# A minibinder against a Eubacteriales domain of unknown function

The starting design is a 94-residue minibinder that rests its strands against a helical face of the target, while a helix and its C-terminal tail reach the target's sheet and nearby loops. The target is a domain of unknown function (DUF) from Eubacteriales, based on an E. rectale gene description.

Target: MVSEKLEKHICDTIKEWQMKIGYQEEPMKLYYPEESLRGLLDIPEDTDLYEALAWFINEVQARLGVIKCSNNGDRYCLEIPPVGCKYIAEEIKDSAFLKDFLEIITSKKGSLEQIADCFRKYDENFVLEDRTADGLGHVYYFTNTDIDDYMYCVESDDFGITYHRFVREDYEKLLNEGGHHHHE

Starting binder: MKKKDYSKMEATDWEVDEDGSLATLDMEVDGDVLEFMVKIDGDRLIVVLNEGTKFTKSELRAIREKVLEFLEDDAGIDVDDYSIDLGPSRLKLE

Folding the sequences together gives this model.
């Protein structure tokens, strides 16, 4: 059972939101299905999730404050208090890469070529893979994970450019579990 | 397990903060509620889905369409004038 993956995911999610909507002196609610929490905490199916979450909340309290946890049936809500959101805003620096990336994504004139140029600016050895046949679009990531360790699946559609940012382990699960059933 | 038809999703709550800079939108389908945060930041309309559940591309497309329909029809936001971002999601494959 580990705290680092869920803490990182919480912080990265809130930081990304703060880069988009600005810092707010408000609690922020993150919703997770049970299977996602088990994966991020690295616990087996027979571990009591409520006990694991109680442990996690205590482990991160010094940085994120007292996280409130509730369940509405299918989902867990983790409510990060304002002190935790402030910690994220003030103590976790904005990624220059992610800021540039988000400017392209949210631009009416954004293009996949601009995204490639954005990655190249930070590491000329970045990877671009065509996964459109797998339903994942164009996949960008850095070989130098010190810059950014997420997988970026990017597509263009009727609404513009869409992206999905994955933790590497979740992307690998998605790719391995992404299958089509043949009808008999 | 019951598949949800997000094209039937409807708004059940729309709350704008005191200075009008940020809003919360709740939308309901089949008894389930999805919560969004909505902000206009210059020429960008930013919509963040507070949901960790995995969605297919078709589900995300339907969710996006219903949110934009509400913002245009009921909140009076001309969505054609904005760049729209629904934030990161938990994509799943069919």

Every structure and binding effect here is a model's prediction, presumably a reasonable guess, but never a measurement. Each mutant is built from and compared with the incumbent, the best design so far.

## The binder's strands and tail

The first mutant has isoleucine in place of Lys39, a strand residue lying against the target's Ile21. This is predicted to be very harmful. No reliable pose emerges, so the contacts cannot say why.

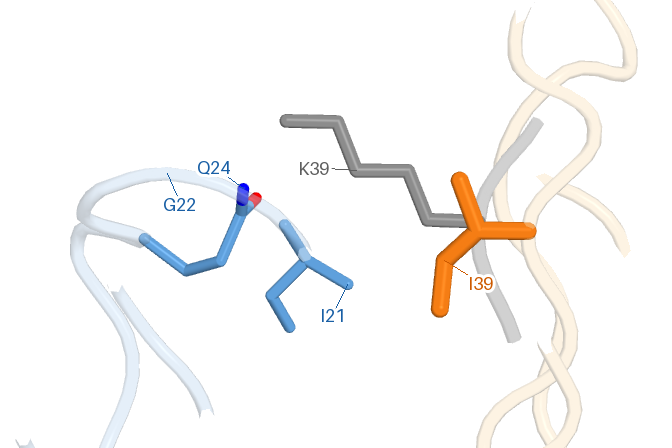
Isoleucine in place of Lys39 near the target's Ile21, Gly22 and Gln24, with the old side chain gray, the new one orange and target residues blue. Only one of the repeated predictions is pictured each time, with dashes for its possible hydrogen bonds; the text goes by what most predictions agree on, which may be fewer bonds.

Next comes phenylalanine in place of Asp85, which forms a salt bridge with the target's Lys20 and touches Thr106. The substitution is predicted to be helpful and enters the incumbent. The ring nestles among the target's Lys20, Ile105, Thr106 and Tyr163, suggesting that covering this largely nonpolar patch is worth more than the charge pair.

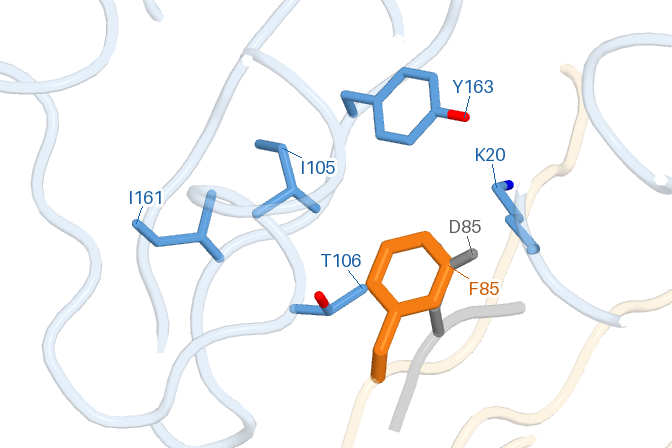
Phenylalanine in place of Asp85, with the target's Lys20, Ile105, Thr106 and Tyr163.

In the tail, threonine goes in place of Leu91, which leans on the target's His164. The predicted effect is harmful. The pose shifts, and threonine meets the target's Tyr150 and hydrogen-bonds to Arg165. A small polar side chain may hold the tail less well at its original site.

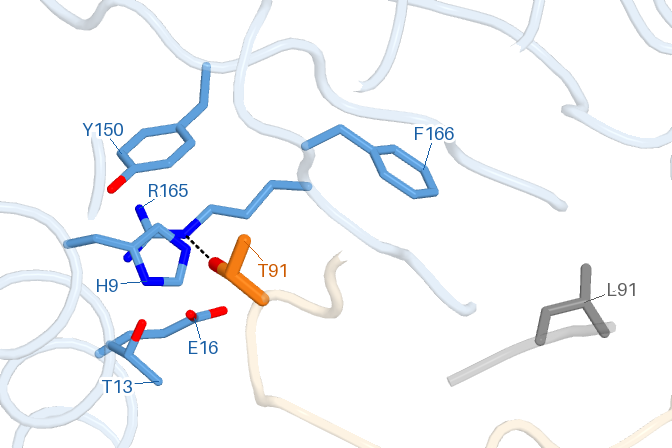
Threonine in place of Leu91, the old binder overlaid on the new pose, with the target's Tyr150, Arg165 and Phe166.

## Around the target's Tyr31 and Thr106

One loop receives aspartate in place of Glu51, which pairs with the target's Arg75, and histidine in place of Gly52, which only grazes Tyr31. Together they are predicted to be helpful, and both are carried forward. Asp51 keeps the salt bridge and touches the target's Tyr31. His52 contacts the target's His9, Thr13 and Tyr32 and makes a backbone hydrogen bond with Tyr31. Filling space that glycine left empty is a plausible benefit, though neither substitution is tested alone.

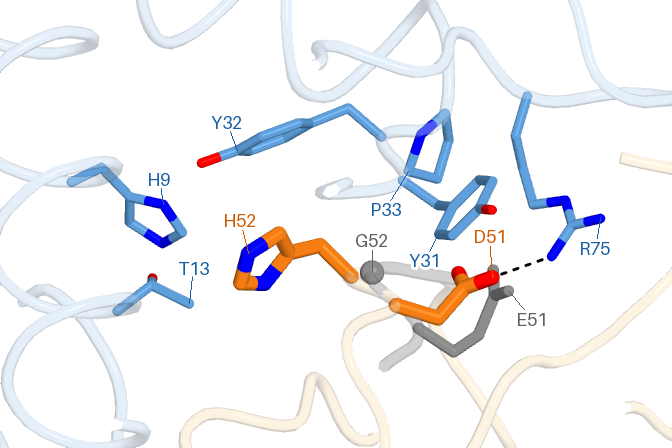
Aspartate and histidine in place of Glu51 and Gly52, with the target's His9, Thr13, Tyr31, Tyr32 and Arg75.

Ser83 hydrogen-bonds to the backbone of the target's Thr106. Threonine in its place is predicted to be harmless but no better, so serine stays. Threonine rests against the target's Lys108 without that bond, which therefore seems dispensable.

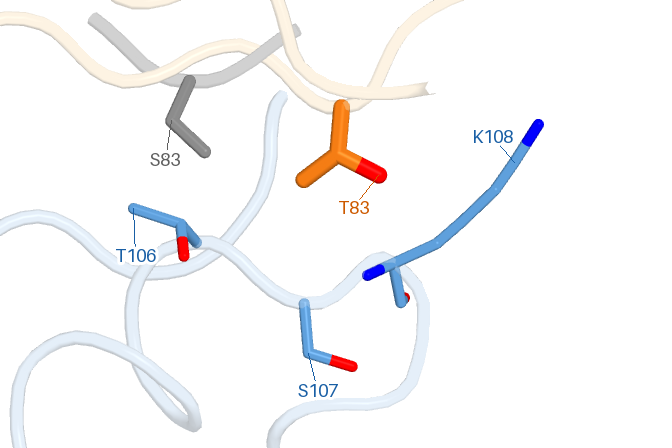
Threonine in place of Ser83, the old binder overlaid on the new pose, with the target's Thr106 and Lys108.

## Across the binding face

Glycine in place of Asp32, isoleucine in place of Glu35, and tryptophan in place of both Lys54 and Leu86 come as a set. On the target, Asp32 bonds to Gly73's backbone near the like-charged Asp74, Glu35 hydrogen-bonds to Tyr31, and Lys54 skims Glu177; Leu86 has no lasting partner. The set is predicted to be harmful. The tryptophans reach the target's Phe166, Asp170 and Thr162, but perhaps cannot repay the hydrogen bonds lost at binder positions 32, 33 and 35.

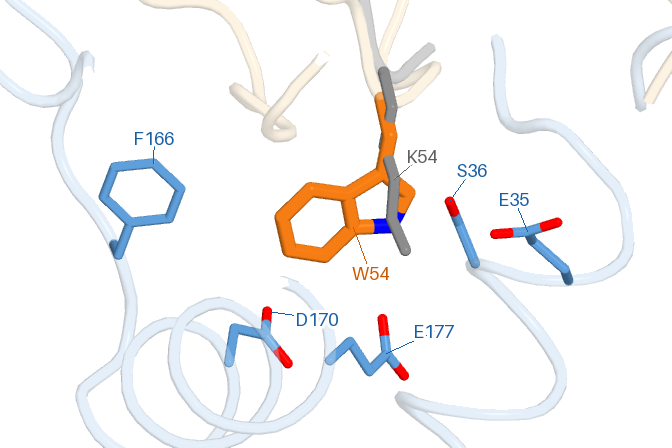
Tryptophan in place of Lys54, with the target's Phe166, Asp170 and Glu177.

Another mutant has threonine in place of Arg44 and tryptophan in place of Lys92. Arg44 forms a salt bridge with the target's Glu103 and a hydrogen bond with Thr106, while Lys92 brushes Leu174. Here the prediction is very harmful. Trp92 lies against the target's Leu174 and Glu177, but Thr44 holds nothing steadily. Losing a long, positive side chain is a likely, though not isolated, cause.

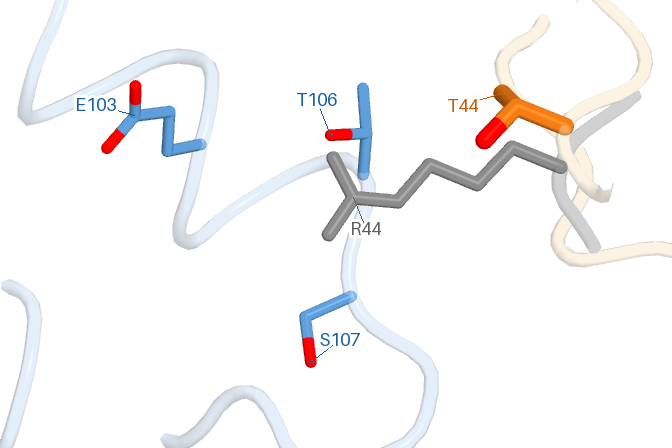
Threonine in place of Arg44, with the target's Glu103, Thr106 and Ser107.

Tyrosine in place of Val48, which contacts the target's Trp17, Lys20 and Ile21, accompanies histidine in place of Pro88, which lightly meets Glu16. This pair is predicted to be harmful. Tyr48 loses the target's Ile21, His88 makes only glancing contacts, and the binder's Ser89 loses its hydrogen bond to the target's His164. The rings may fit poorly here.

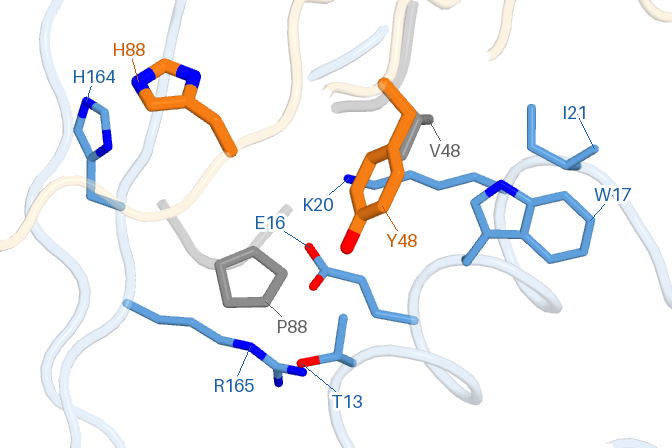
Tyrosine and histidine in place of Val48 and Pro88, with the target's Glu16, Trp17, Lys20, Ile21 and His164.

Lysine then goes in place of both Leu34 and Pro88, which just reach the target's Arg75 and Glu16, respectively. The combination is predicted to be very harmful. The pose shifts, and neither lysine finds a steady partner. The original residues may matter more for the binder's shape than for direct contact.

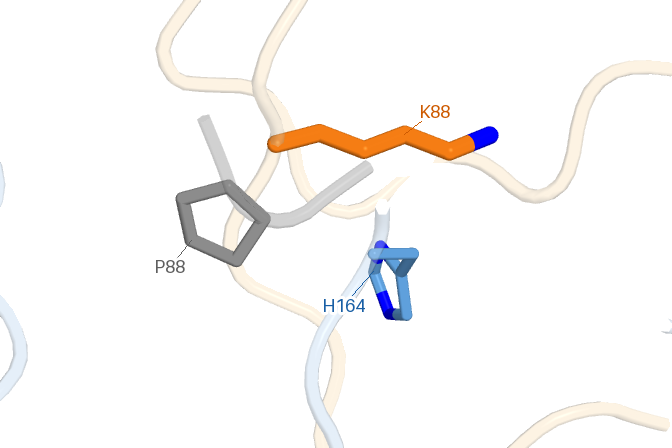
Lysine in place of Pro88, the old binder overlaid on the new pose, with the target's His164.

## The binder's helix and loops

Arg64, on the helix, pairs with the target's Asp157 and lies along Phe159. Leucine in its place is predicted to be harmful. It keeps the target's Phe159 but loses the salt bridge, suggesting that nonpolar contact alone is insufficient here.

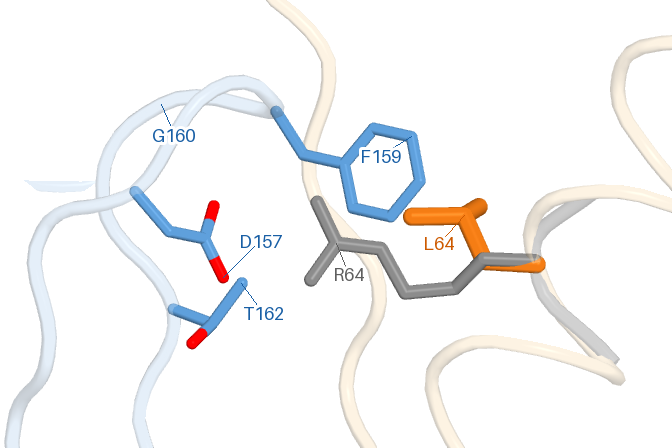
Leucine in place of Arg64, with the target's Asp157 and Phe159.

The next mutant has asparagine in place of His52, arginine in place of Lys57, serine in place of Gly87 and tyrosine in place of Leu91. On the target, His52 touches His9, Thr13, Tyr31 and Tyr32; Lys57 bonds to Gly135's backbone and Glu155; Gly87 grazes Lys20; and Leu91 meets His164. The net prediction is harmful. Ser87 hydrogen-bonds to the target's Lys20 and Tyr91 broadens its contacts, but Asn52 gives up the target's His9 and Thr13, and Arg57 gives up Gly135. Those losses may outweigh the gains.

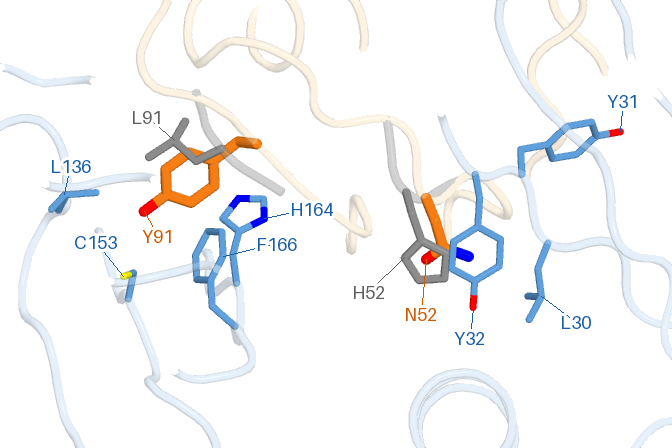
Asparagine and tyrosine in place of His52 and Leu91, with the target's Tyr31, Tyr32, Leu136, Cys153, His164 and Phe166.

Tyrosine goes in place of Phe85, which in the incumbent's model only brushes the target's Tyr163. This is predicted to be harmless, without gain, and phenylalanine remains. Tyrosine covers the target's Lys20, Ile105, Thr106 and Tyr163 and hydrogen-bonds to Lys20. Apparently the ring matters more than the hydroxyl.

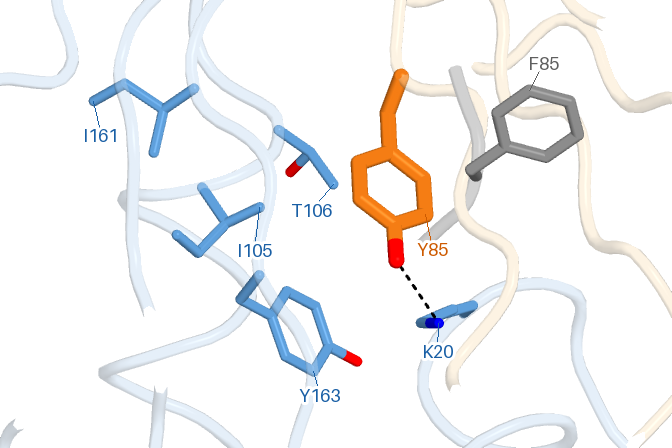
Tyrosine in place of Phe85, the old binder overlaid on the new pose, with the target's Lys20, Ile105, Thr106 and Tyr163.

Glutamate in place of each of Val33, Asn50 and Ser89 joins arginine in place of Lys57. On the target, Val33's backbone bonds to Asn72 and Arg75, Asn50 touches Met28 and Leu30 and pairs with Tyr31's backbone, Ser89 bonds to His164, and Lys57 holds Gly135 and Glu155. These are predicted to be harmful as a group. Glu33 loses its contacts, Glu50 touches only the target's Trp17, and Arg57 again misses Gly135. Disrupted backbone bonding may contribute.

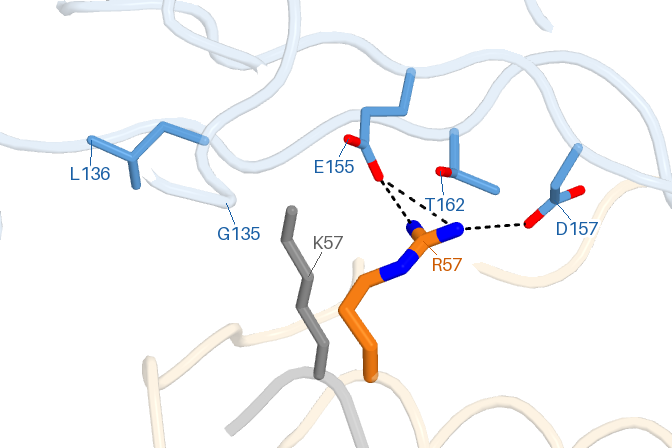
Arginine in place of Lys57, with the target's Gly135 and Glu155.

Lys54 has only fleeting contact with the target's Glu177. Glutamate in its place is predicted to be harmful. It skims the target's Pro33, and the binder's Val33 loses its backbone bonds. Repulsion from nearby acidic target residues is possible, but the contacts offer no clear explanation.

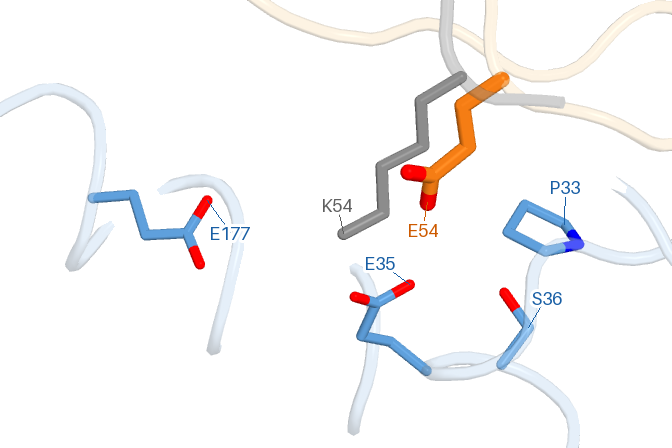
Glutamate in place of Lys54, with the target's Pro33, Glu35 and Glu177.

## Around the target's Trp17, Ile21 and Lys108

Glutamine goes in place of Leu22, a loop residue resting on the target's Ile21 and Gln24. A harmful effect is predicted. Glutamine hydrogen-bonds to the target's Gln24 but leaves Ile21, probably a poor exchange for hydrophobic contact.

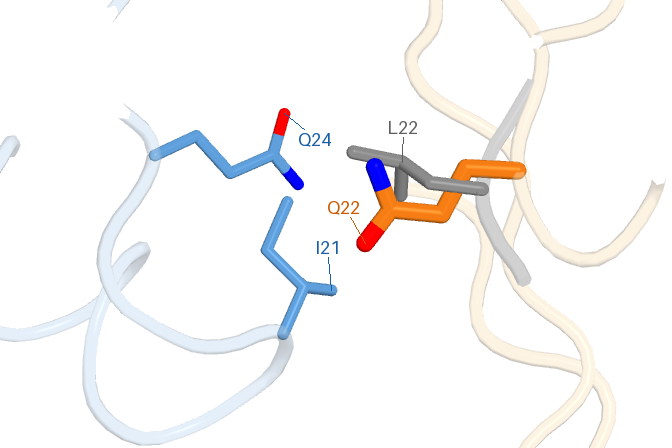
Glutamine in place of Leu22, with the target's Ile21 and Gln24.

Tyrosine in place of Met37 and glutamine in place of Asn50 come with lysine in place of both Arg44 and Leu93. On the target, Met37 touches Trp17 and Ile21; Asn50 meets Met28, Leu30 and Tyr31; Arg44 holds Glu103 and Thr106; and Leu93 contacts Leu136 and Leu174. This mutant is predicted to be helpful and becomes the incumbent. Tyr37 adds the target's Met28, Gln50 reaches Trp17, and both hydrogen-bond to Lys29's backbone. Lys44 preserves arginine's bonds, while Lys93 lies against the target's Leu174 and Gly178. The new backbone bonds may explain the gain, but credit belongs to the set.

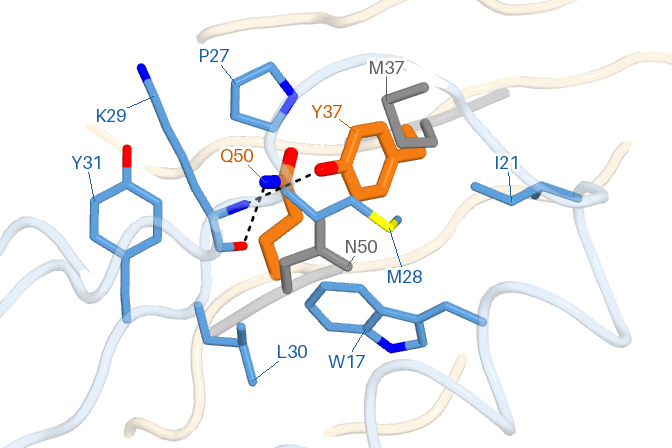
Tyrosine and glutamine in place of Met37 and Asn50, with the target's Trp17, Ile21, Met28, Lys29 and Tyr31.

Asparagine goes in place of Ser83, which bonds to the backbone of the target's Thr106 and touches Lys108. It is predicted to be harmless, with no advantage, and is not kept. Like threonine, it contacts only the target's Lys108, again suggesting a tolerant position.

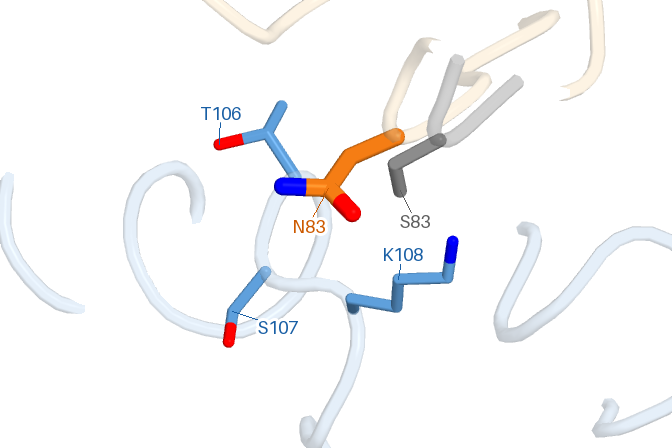
Asparagine in place of Ser83, with the target's Thr106 and Lys108.

## What the target wants

The best design carries Tyr37, Lys44, Gln50, Asp51, His52, Phe85 and Lys93. It is predicted to be far better than the start, with a confidently modelled interface.

Final binder: MKKKDYSKMEATDWEVDEDGSLATLDMEVDGDVLEFYVKIDGDKLIVVLQDHTKFTKSELRAIREKVLEFLEDDAGIDVDDYSIFLGPSRLKKE

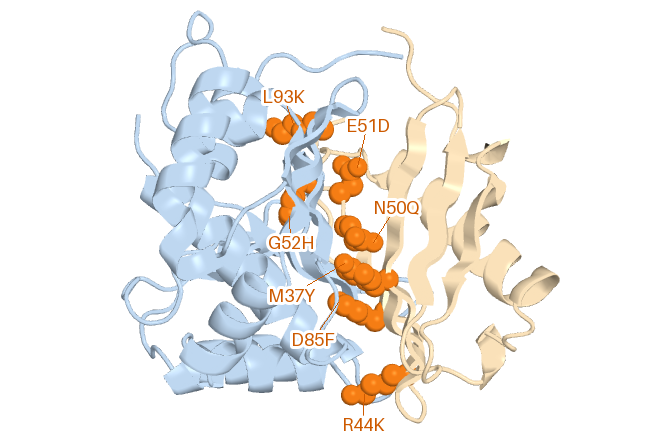
The final complex, target pale blue and binder pale orange, with side chains that differ from the start as orange spheres.

The single substitutions give the firmest guidance. The predictions favor an aromatic ring at binder position 85 for the target's Ile105 and Tyr163 patch, Leu22 and Lys39 beside the target's Ile21, Arg64 opposite its Asp157, and Leu91 against its His164. Binder position 83 accepts serine, threonine or asparagine.

Less certainly, grouped substitutions favor the binder's Tyr37, Gln50, Asp51 and His52 along the target's strand from Met28 to Tyr32, a long positive side chain at 44 for the target's Glu103, and retention of the binder's Val48, Lys57 and Pro88.

The predictions argue against stripping the positive charge from binder positions 39, 54 or 64, putting glutamine at 22 or threonine at 91, and assuming that extra bulk or another hydrogen bond will repay the contacts it displaces.